# Editing a minibinder against UreE

The target is the urease accessory protein UreE from Ruminococcus.

Target sequence: MIAEKVIGNLAEITPSVELDTVKLDWFEAEKKRIRKTTTGGRDIGIAIDETLKDGDVIYLDDQLCVAVKLTSCPLLKIKVHTMQEMGRLCFEIGNRHLSLKISEDNVLIPHDAPTEKHLKNLGFSCESVIGRFDDFIVCKAHGHDHGHSHAHSHEHSHERS

Starting binder sequence: GLTPEDFDNMTPAQFNAFQRQFFADKRAFRATSPVASRAYMARLIELLQAYTRDPDFLTPAQLAELKRMMRDFLAWRAANQ

Predicted starting complex, target first:
């Protein structure tokens, strides 16, 4: 089957048909094209231009509903105590072109060792946790990435522009 | 197929097989089983969907309820094959 749009979310849709899920990690949920096997053993091609959220319904007919199930992943939890700390933290994360989830007293990002080191050097309290990374703000550096940004490389790396 | 004893250690494959059997026979089960009221069917589908999303969404009581309802369907199916 082919999924080309988000139809709705299980938070708002209660299907009466068989429910199946497709397991995605958070960076797969940002991909425009991916092929997966559902939990129920069905092949699905996903070609959706928006970031998928947990519970997003991507296929629905009179017999079957397929929804996204986001997997847990390593996260970095950064505690903040004031609005000024939150502002500074989010500015630093934004400069690194990382997606982030803001809560009242913390920020979550996907775990990244160079970023953890940087934030600890700036005095932030960082904790490694396992959890689902959803409802996050996508930081798009320069429209479609320059292709010159590296987090890690063995050789011939480019610095970010 | 699943047997009632399989529910103590149900695998994902066994659960998927149950779902396919149930949704294939759902109308006949609703029409002929004395336990399959409108409310019973809606509740079973709700619990199946919750289990599909995340088995940890179900409390132990809800999981036991689901397993009882799954056994009811399998007993009906065995009697009506």
């Amino acid at each position: 089957m082919i999924a080309e749009k988000v139809i709705g979310n299980l938070a708002e849709i209660t299907p009466s048909v068989e429910l199946d899920t497709v397991k995605l990690d958070w960076f797969e949920a940002e991909k425009k094209r991916i092929r997966k096997t559902t939990t129920g053993g069905r092949d699905i091609g996903i070609a959706i231009d928006e970031t998928l959220k947990d519970g997003d319904v991507i296929y629905l007919d009179d017999q079957l509903c397929v929804a996204v199930k986001l997997t847990s992943c390593p996260l970095l939890k950064i505690k903040v105590h004031t609005m000024q700390e939150m502002g500074r933290l989010c500015f630093e994360i934004g400069n690194r072109h990382l997606s982030l989830k803001i809560s009242e007293d913390n920020v979550l990002i996907p775990h990244d060792a160079p970023t953890e080191k940087h934030l600890k050097n700036l005095g932030f309290s960082c904790e490694s946790v396992i959890g689902r990374f959803d409802d996050f703000i996508v930081c798009k550096a320069h429209g479609h990435d320059h292709g010159h940004s590296h987090a890690h490389s063995h050789e011939h790396s480019h610095e970010r522009s | 197929g699943l047997t009632p004893e399989d529910f103590d250690n149900m695998t994902p494959a066994q659960f998927n097989a149950f779902q396919r059997q149930f949704f294939a026979d759902k109308r006949a089960f609703r029409a002929t089983s004395p336990v399959a009221s409108r409310a019973y069917m809606a509740r079973l589908i709700e619990l199946l969907q919750a289990y599909t999303r995340d088995p940890d969404f179900l409390t132990p009581a809800q999981l036991a309820e689901l397993k009882r309802m799954m056994r009811d369907f399998l007993a009906w199916r065995a009697a009506n094959q």

Every structure and outcome here comes from computed predictions, and none is measured.

## 1. Positions 19, 23 and 53

Problem: How would editing glutamine 19 to isoleucine, phenylalanine 23 to tyrosine and arginine 53 to valine change the binder's engagement with UreE?

Solution: Predicted engagement weakens sharply, so the starting design remains the parent sequence. There, binder Gln19 and Phe23 rest against target Glu18, while binder Arg53 lies against target Leu10 and Leu19. The mutant cannot be placed reliably, and no single edit can be blamed.

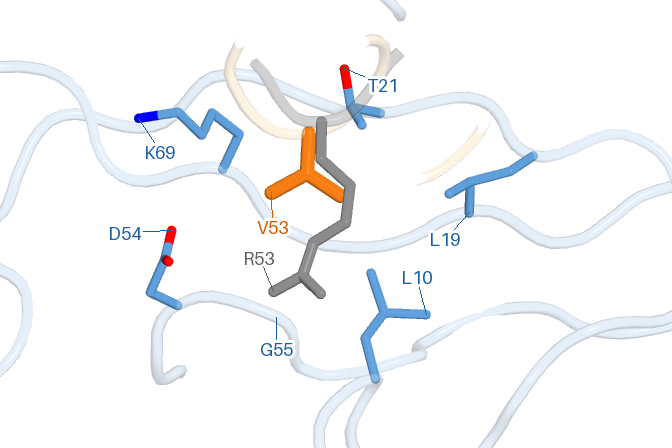
Arginine 53 to valine, with the old side chain gray, the new one orange and target residues, including Leu10, Leu19 and Lys69, blue. Here and below, any dashes link polar atoms that lie close in one sampled model; a bond that most other predictions lack is treated as absent in the text.

## 2. Positions 20, 26 and 53

Problem: What happens when the binder carries arginine 20 to leucine, lysine 26 to threonine and arginine 53 to methionine?

Solution: Modelled binding deteriorates badly, and the edits are dropped. They remove positive side chains that sit by target Gly40, Ser16 and Leu10, respectively. With no trustworthy pose, it is unclear which loss matters.

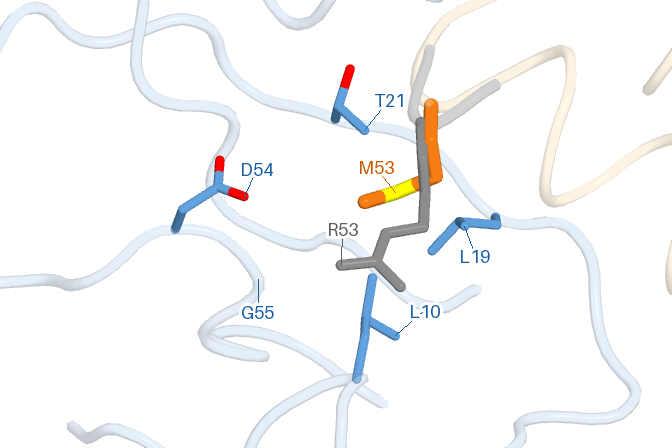
Arginine 53 to methionine, laid onto the parent's pose near target Leu10, Leu19 and Thr21.

## 3. Position 45

Problem: Is a binder with isoleucine 45 to serine expected to keep, gain or lose binding?

Solution: It is expected to lose a great deal, so Ile45 stays. This helix 3 residue only grazes target Ser16, yet the mutant has no dependable pose. So light a contact does not explain the loss.

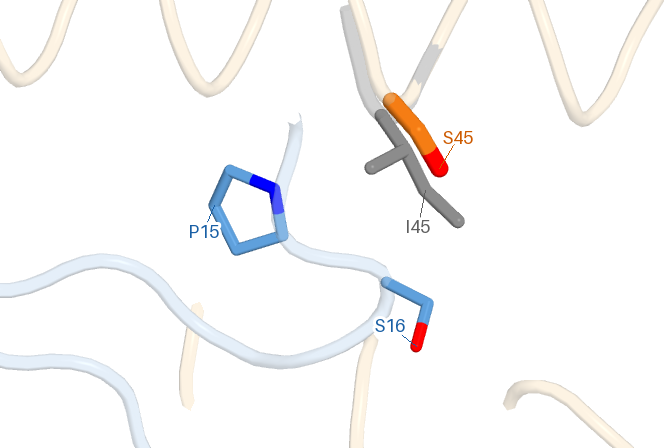
Isoleucine 45 to serine beside target Pro15 and Ser16.

## 4. Position 49

Problem: How would glutamine 49 to phenylalanine change the binder's engagement?

Solution: Predicted engagement weakens, and the parent sequence stands. Binder Gln49 hydrogen bonds to the backbone of target Pro15 and Val17. A phenyl ring cannot make those bonds, which may be why the mutant's placement is uncertain.

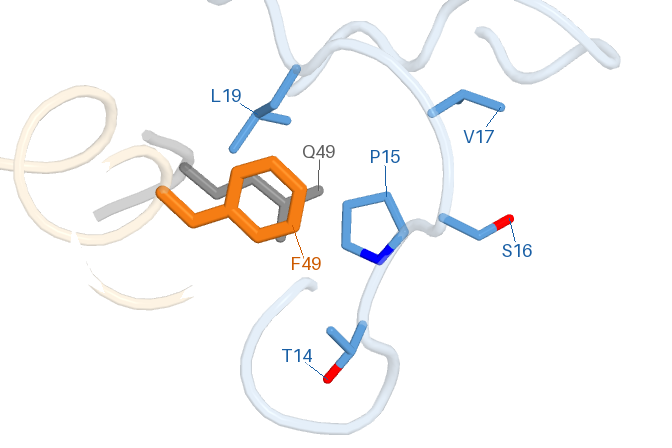
Glutamine 49 to phenylalanine near target Pro15, Val17 and Leu19.

## 5. Position 20

Problem: What happens to binding when the binder carries arginine 20 to glutamate?

Solution: Computed binding falls steeply, and the edit is discarded. Binder Arg20 hydrogen bonds to the backbone of target Gly40 but sits near the similarly charged target Arg42. Reversing the charge might relieve that repulsion, yet no convincing complex emerges. One possible cost is that glutamate's side chain cannot donate a hydrogen bond.

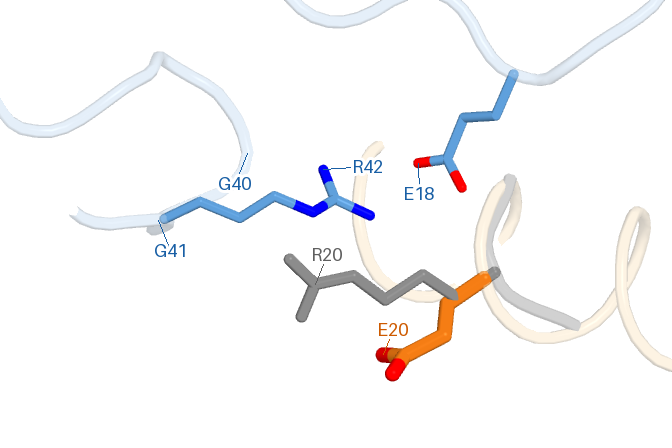
Arginine 20 to glutamate near target Glu18, Gly40 and Arg42.

## 6. Position 20

Problem: Should a binder with arginine 20 to leucine keep, gain or lose binding?

Solution: It is predicted to lose heavily, so Arg20 stays. Leucine removes the like charge beside target Arg42 but cannot bond to target Gly40, and the pose is unresolved. Since acidic and nonpolar replacements both fare poorly, arginine's reach, charge or hydrogen bonding seems useful here.

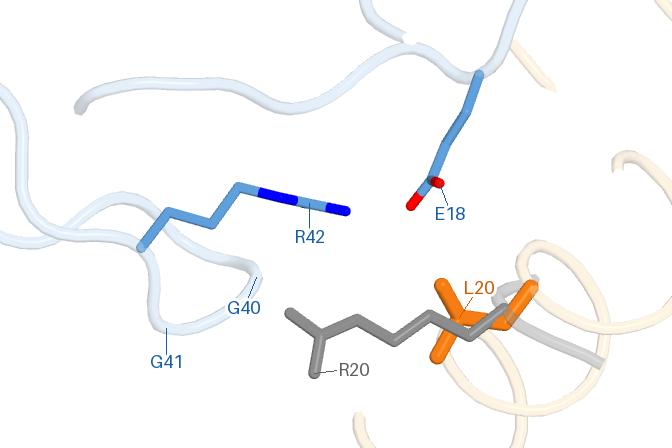
Arginine 20 to leucine near target Glu18, Gly40 and Arg42.

## 7. Position 26

Problem: How would lysine 26 to glutamate alter the binder's engagement?

Solution: Modelled engagement weakens, and Lys26 is retained. It only brushes target Ser16, which hardly explains why the mutant lacks a reliable pose. Added negative charge on a helix facing target Glu18 may contribute.

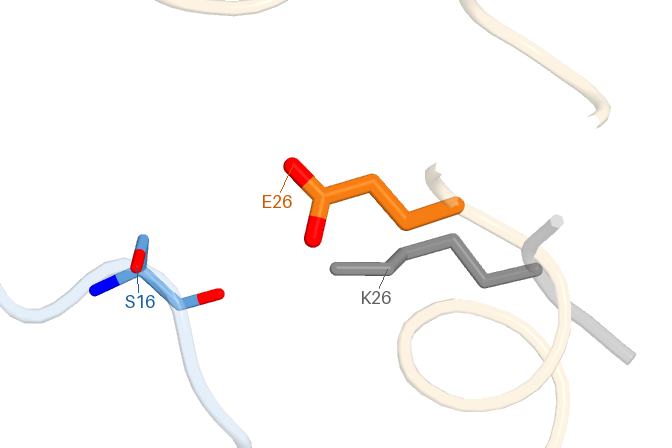
Lysine 26 to glutamate beside target Ser16.

## 8. Position 49

Problem: What happens when the binder carries glutamine 49 to asparagine?

Solution: Predicted binding improves, and this mutant becomes the parent sequence. Binder Asn49 keeps the hydrogen bonds to the backbone of target Pro15 and Val17 and adds another to that of target Leu19. An amide one carbon shorter apparently fits this stretch better.

The gain comes despite losses elsewhere: binder Arg20 gives up its bond to target Gly40, while binder Phe23 and Thr52 lose their packing against target Val17 and Asp20, respectively. Binder Asn16 now nestles against target Thr39.

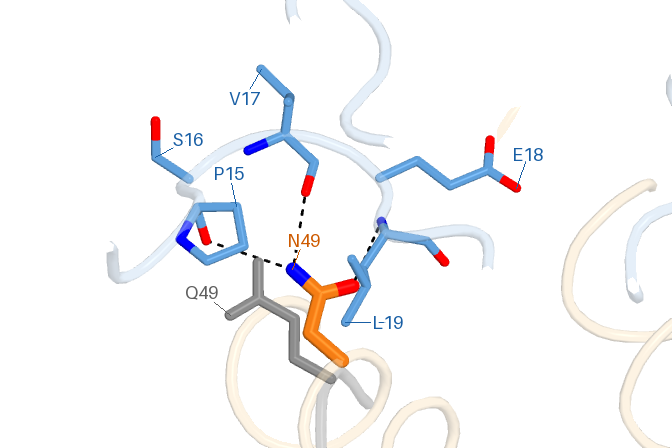
Glutamine 49 to asparagine alongside target Pro15 through Leu19.

## 9. Position 19

Problem: Is the binder expected to keep, gain or lose binding with glutamine 19 to lysine?

Solution: It is expected to gain, and Lys19 joins Asn49 in the parent sequence. Binder Gln19 only skims target Glu18 and Leu19 before this edit. Lysine lies against that glutamate and hydrogen bonds to the leucine's backbone, so a long, positive side chain plausibly suits this acidic spot.

Meanwhile, binder Arg20 loses a salt bridge to target Glu18 but escapes the like charge of target Arg42, and binder Asn16 loses its packing against target Thr39.

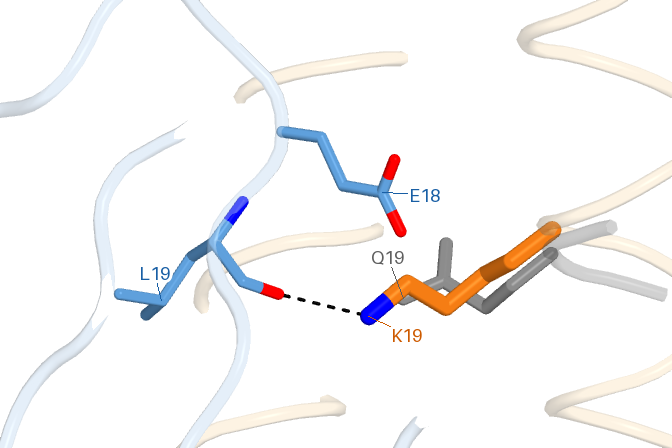
Glutamine 19 to lysine beside target Glu18 and Leu19.

## 10. Positions 16, 49 and 52

Problem: How would asparagine 16 to histidine, asparagine 49 to tyrosine and threonine 52 to tyrosine change the binder's engagement?

Solution: Computed engagement weakens greatly, and none is kept. Binder Asn16 and Asn49 both bond to target backbone, and binder Thr52 touches target Leu19. Bulky rings may crowd these sites, but the mutant's pose is too uncertain to tell.

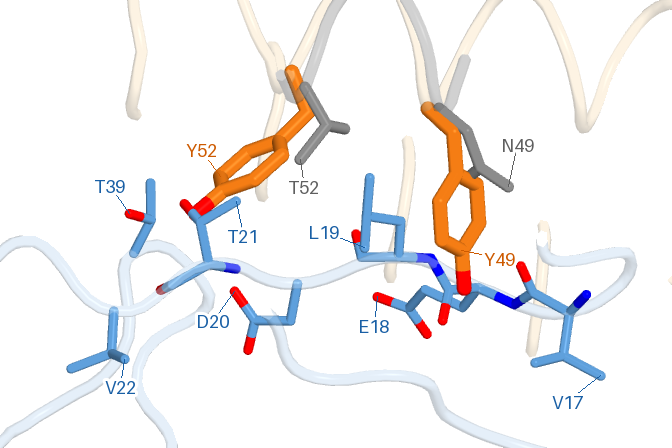
Asparagine 49 and threonine 52 to tyrosine, laid onto the parent's pose near target Val17 through Val22 and Thr39.

## 11. Position 7

Problem: What happens to binding when the binder carries phenylalanine 7 to valine?

Solution: Predicted binding stays about level, and the parent sequence is unchanged. Neither side chain at this helix 1 position makes lasting contact with UreE, which probably explains the tolerance.

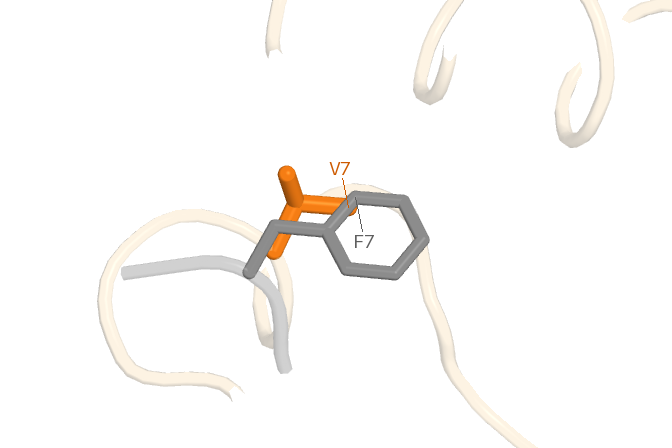
Phenylalanine 7 to valine, with no target residue close enough to draw.

## 12. Position 54

Problem: Would a binder with aspartate 54 to tryptophan keep, gain or lose binding?

Solution: A large loss is predicted, so the aspartate stays. It sits in a binder loop without steady target contact, whereas tryptophan reaches target Lys69 and Arg132. The added contacts do not explain the result, though removing a negative charge near these basic residues might.

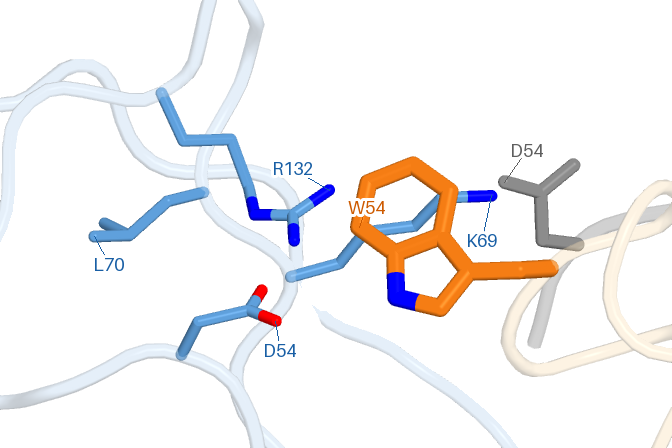
Binder aspartate 54 to tryptophan near target Asp54, Lys69, Leu70 and Arg132.

## 13. Position 23

Problem: How would phenylalanine 23 to tryptophan change the binder's engagement?

Solution: Modelled engagement weakens severely, and Phe23 remains. The larger ring keeps contact with target Glu18 and adds target Val17, but binder Lys19 loses its hold on target Glu18 and Leu19. The extra bulk seems to come at a useful neighbour's expense.

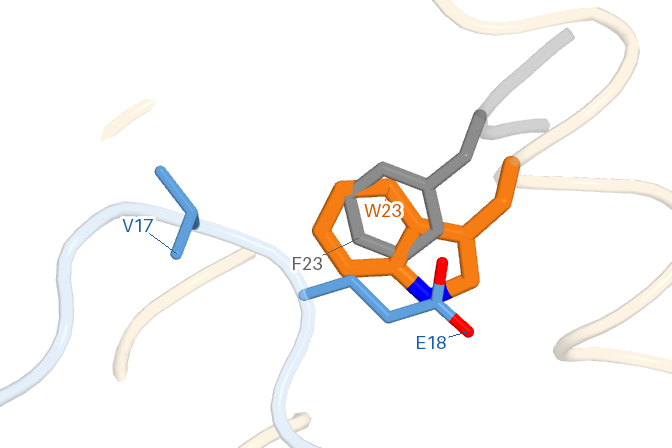
Phenylalanine 23 to tryptophan beside target Val17 and Glu18.

## 14. Position 49

Problem: What happens when the binder carries asparagine 49 to leucine?

Solution: Predicted binding deteriorates sharply, and the edit is rejected. Leucine is close to asparagine in size, but its side chain cannot bond to the backbone of target Pro15, Val17 or Leu19, and no clear pose results. Together with the phenylalanine mutant, this suggests the site needs a polar amide.

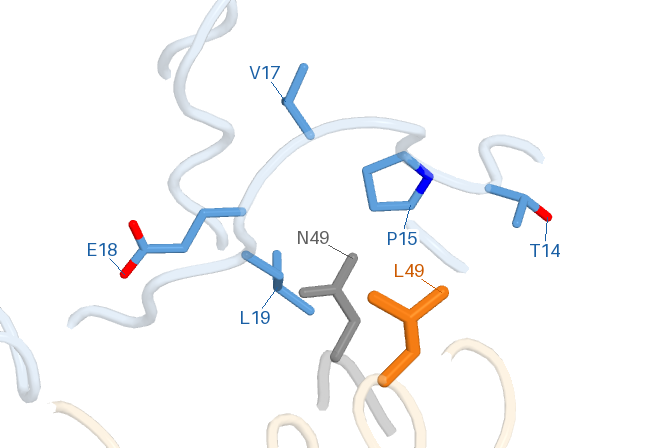
Asparagine 49 to leucine near target Pro15, Val17 and Leu19.

## 15. Positions 23, 49 and 53

Problem: Is binding expected to hold, rise or fall when the binder has phenylalanine 23 to lysine, asparagine 49 to leucine and arginine 53 to glutamate?

Solution: It is expected to fall a long way, and the parent sequence stands. The edits replace side chains touching target Glu18, Leu19 and Leu10, leaving the binder's position in doubt. Binder Leu49 is very costly alone, so little can be inferred about the other edits.

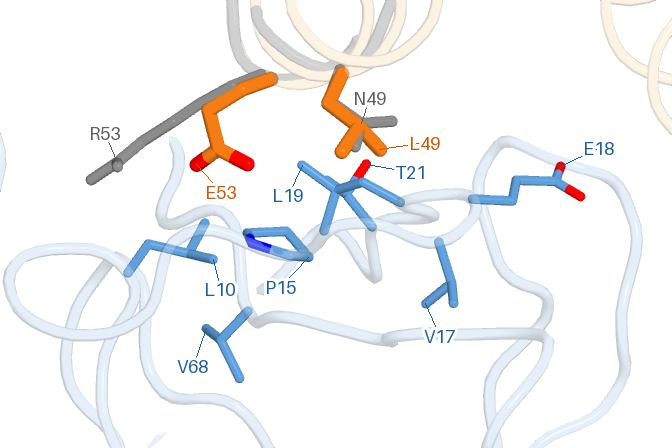
Arginine 53 to glutamate and asparagine 49 to leucine, laid onto the parent's pose near target Leu10, Val17, Leu19 and Val68.

## 16. Positions 16, 49 and 54

Problem: How would asparagine 16 to valine, asparagine 49 to alanine and aspartate 54 to glutamate change the binder's engagement?

Solution: Computed engagement is far weaker, and all are dropped. Binder Asp54 has no stable contact to lose, but the asparagines bond to target backbone at Thr39 and around Val17. Losing those amides could explain the unsettled pose, although the effects cannot be separated.

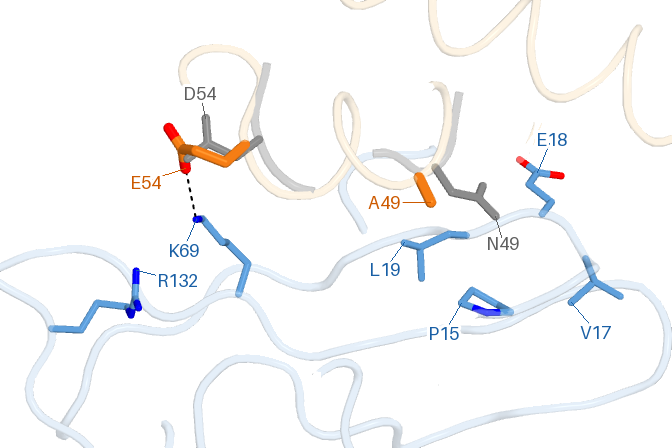
Asparagine 49 to alanine and aspartate 54 to glutamate, with target Pro15, Val17, Leu19, Lys69 and Arg132.

## 17. Positions 7, 12 and 53

Problem: What happens when the binder carries phenylalanine 7 to valine, proline 12 to serine and arginine 53 to tryptophan?

Solution: Predicted binding improves, and all three edits enter the parent sequence. Like the arginine, binder Trp53 touches target Leu10 and bonds through its own backbone to target Lys69. Its broad ring also settles against target Thr21, Asp54, Gly55, Val68 and Lys69, a partly nonpolar patch.

Tryptophan is the likeliest contributor, since binder positions 7 and 12 make no persistent contact and Val7 alone changes little. However, no mutant isolates it.

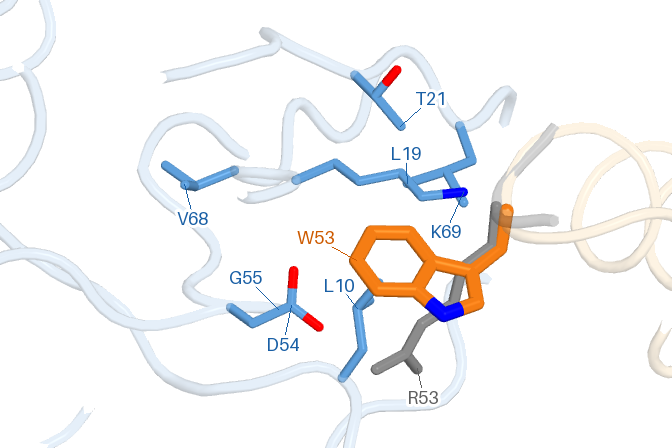
Arginine 53 to tryptophan among target Leu10, Thr21, Asp54, Gly55, Val68 and Lys69.

## 18. Position 45

Problem: In this parent sequence, would isoleucine 45 to serine keep, gain or lose binding?

Solution: A heavy loss is predicted, so Ile45 stays. It now presses against target Val17, whereas serine makes no steady contact, and binder Lys19 also loses its packing against target Glu18. The branched hydrocarbon probably helps seat the wider interface.

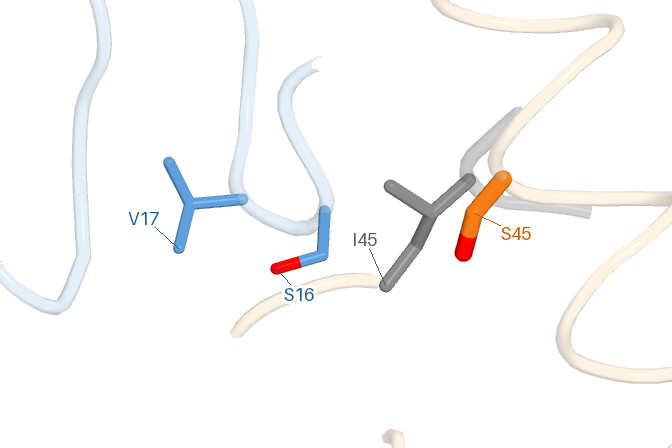
Isoleucine 45 to serine beside target Ser16 and Val17.

## What UreE wants from a binder

The best design is mutant 17, predicted to bind far better than the start, with a confidently modelled interface. It differs by Val7, Ser12, Lys19, Asn49 and Trp53.

Final binder sequence: GLTPEDVDNMTSAQFNAFKRQFFADKRAFRATSPVASRAYMARLIELLNAYTWDPDFLTPAQLAELKRMMRDFLAWRAANQ

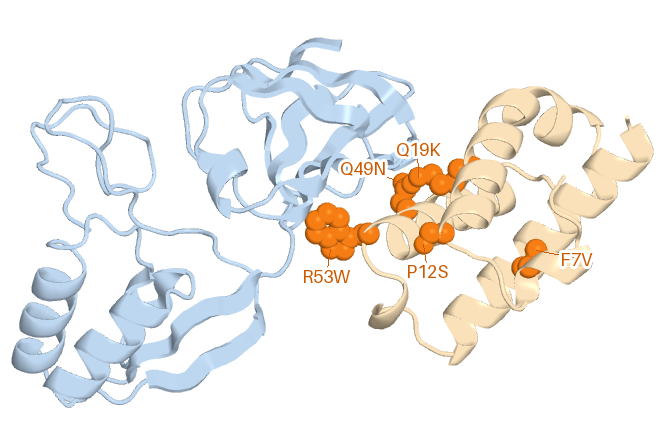
The final complex, with the target pale blue, the binder pale orange and side chains that differ from the start as orange spheres.

The predictions favor gripping target Pro15 through Leu19 with two helices. On binder helix 3, that means a short amide at 49 for backbone hydrogen bonds, a hydrophobic side chain at 45 against target Val17, and probably a broad aromatic at 53 by target Leu10 and Val68. Binder Thr52 adds contact with target Leu19 but is never edited alone. On helix 2, they favor lysine at 19 and phenylalanine at 23, both against target Glu18.

In the binder, they disfavor nonpolar replacements at 49, serine at 45 and tryptophan at 23 or 54, even though those tryptophans add contacts. At least in the starting design, they also favor keeping Arg20 over glutamate or leucine, and Lys26 over glutamate.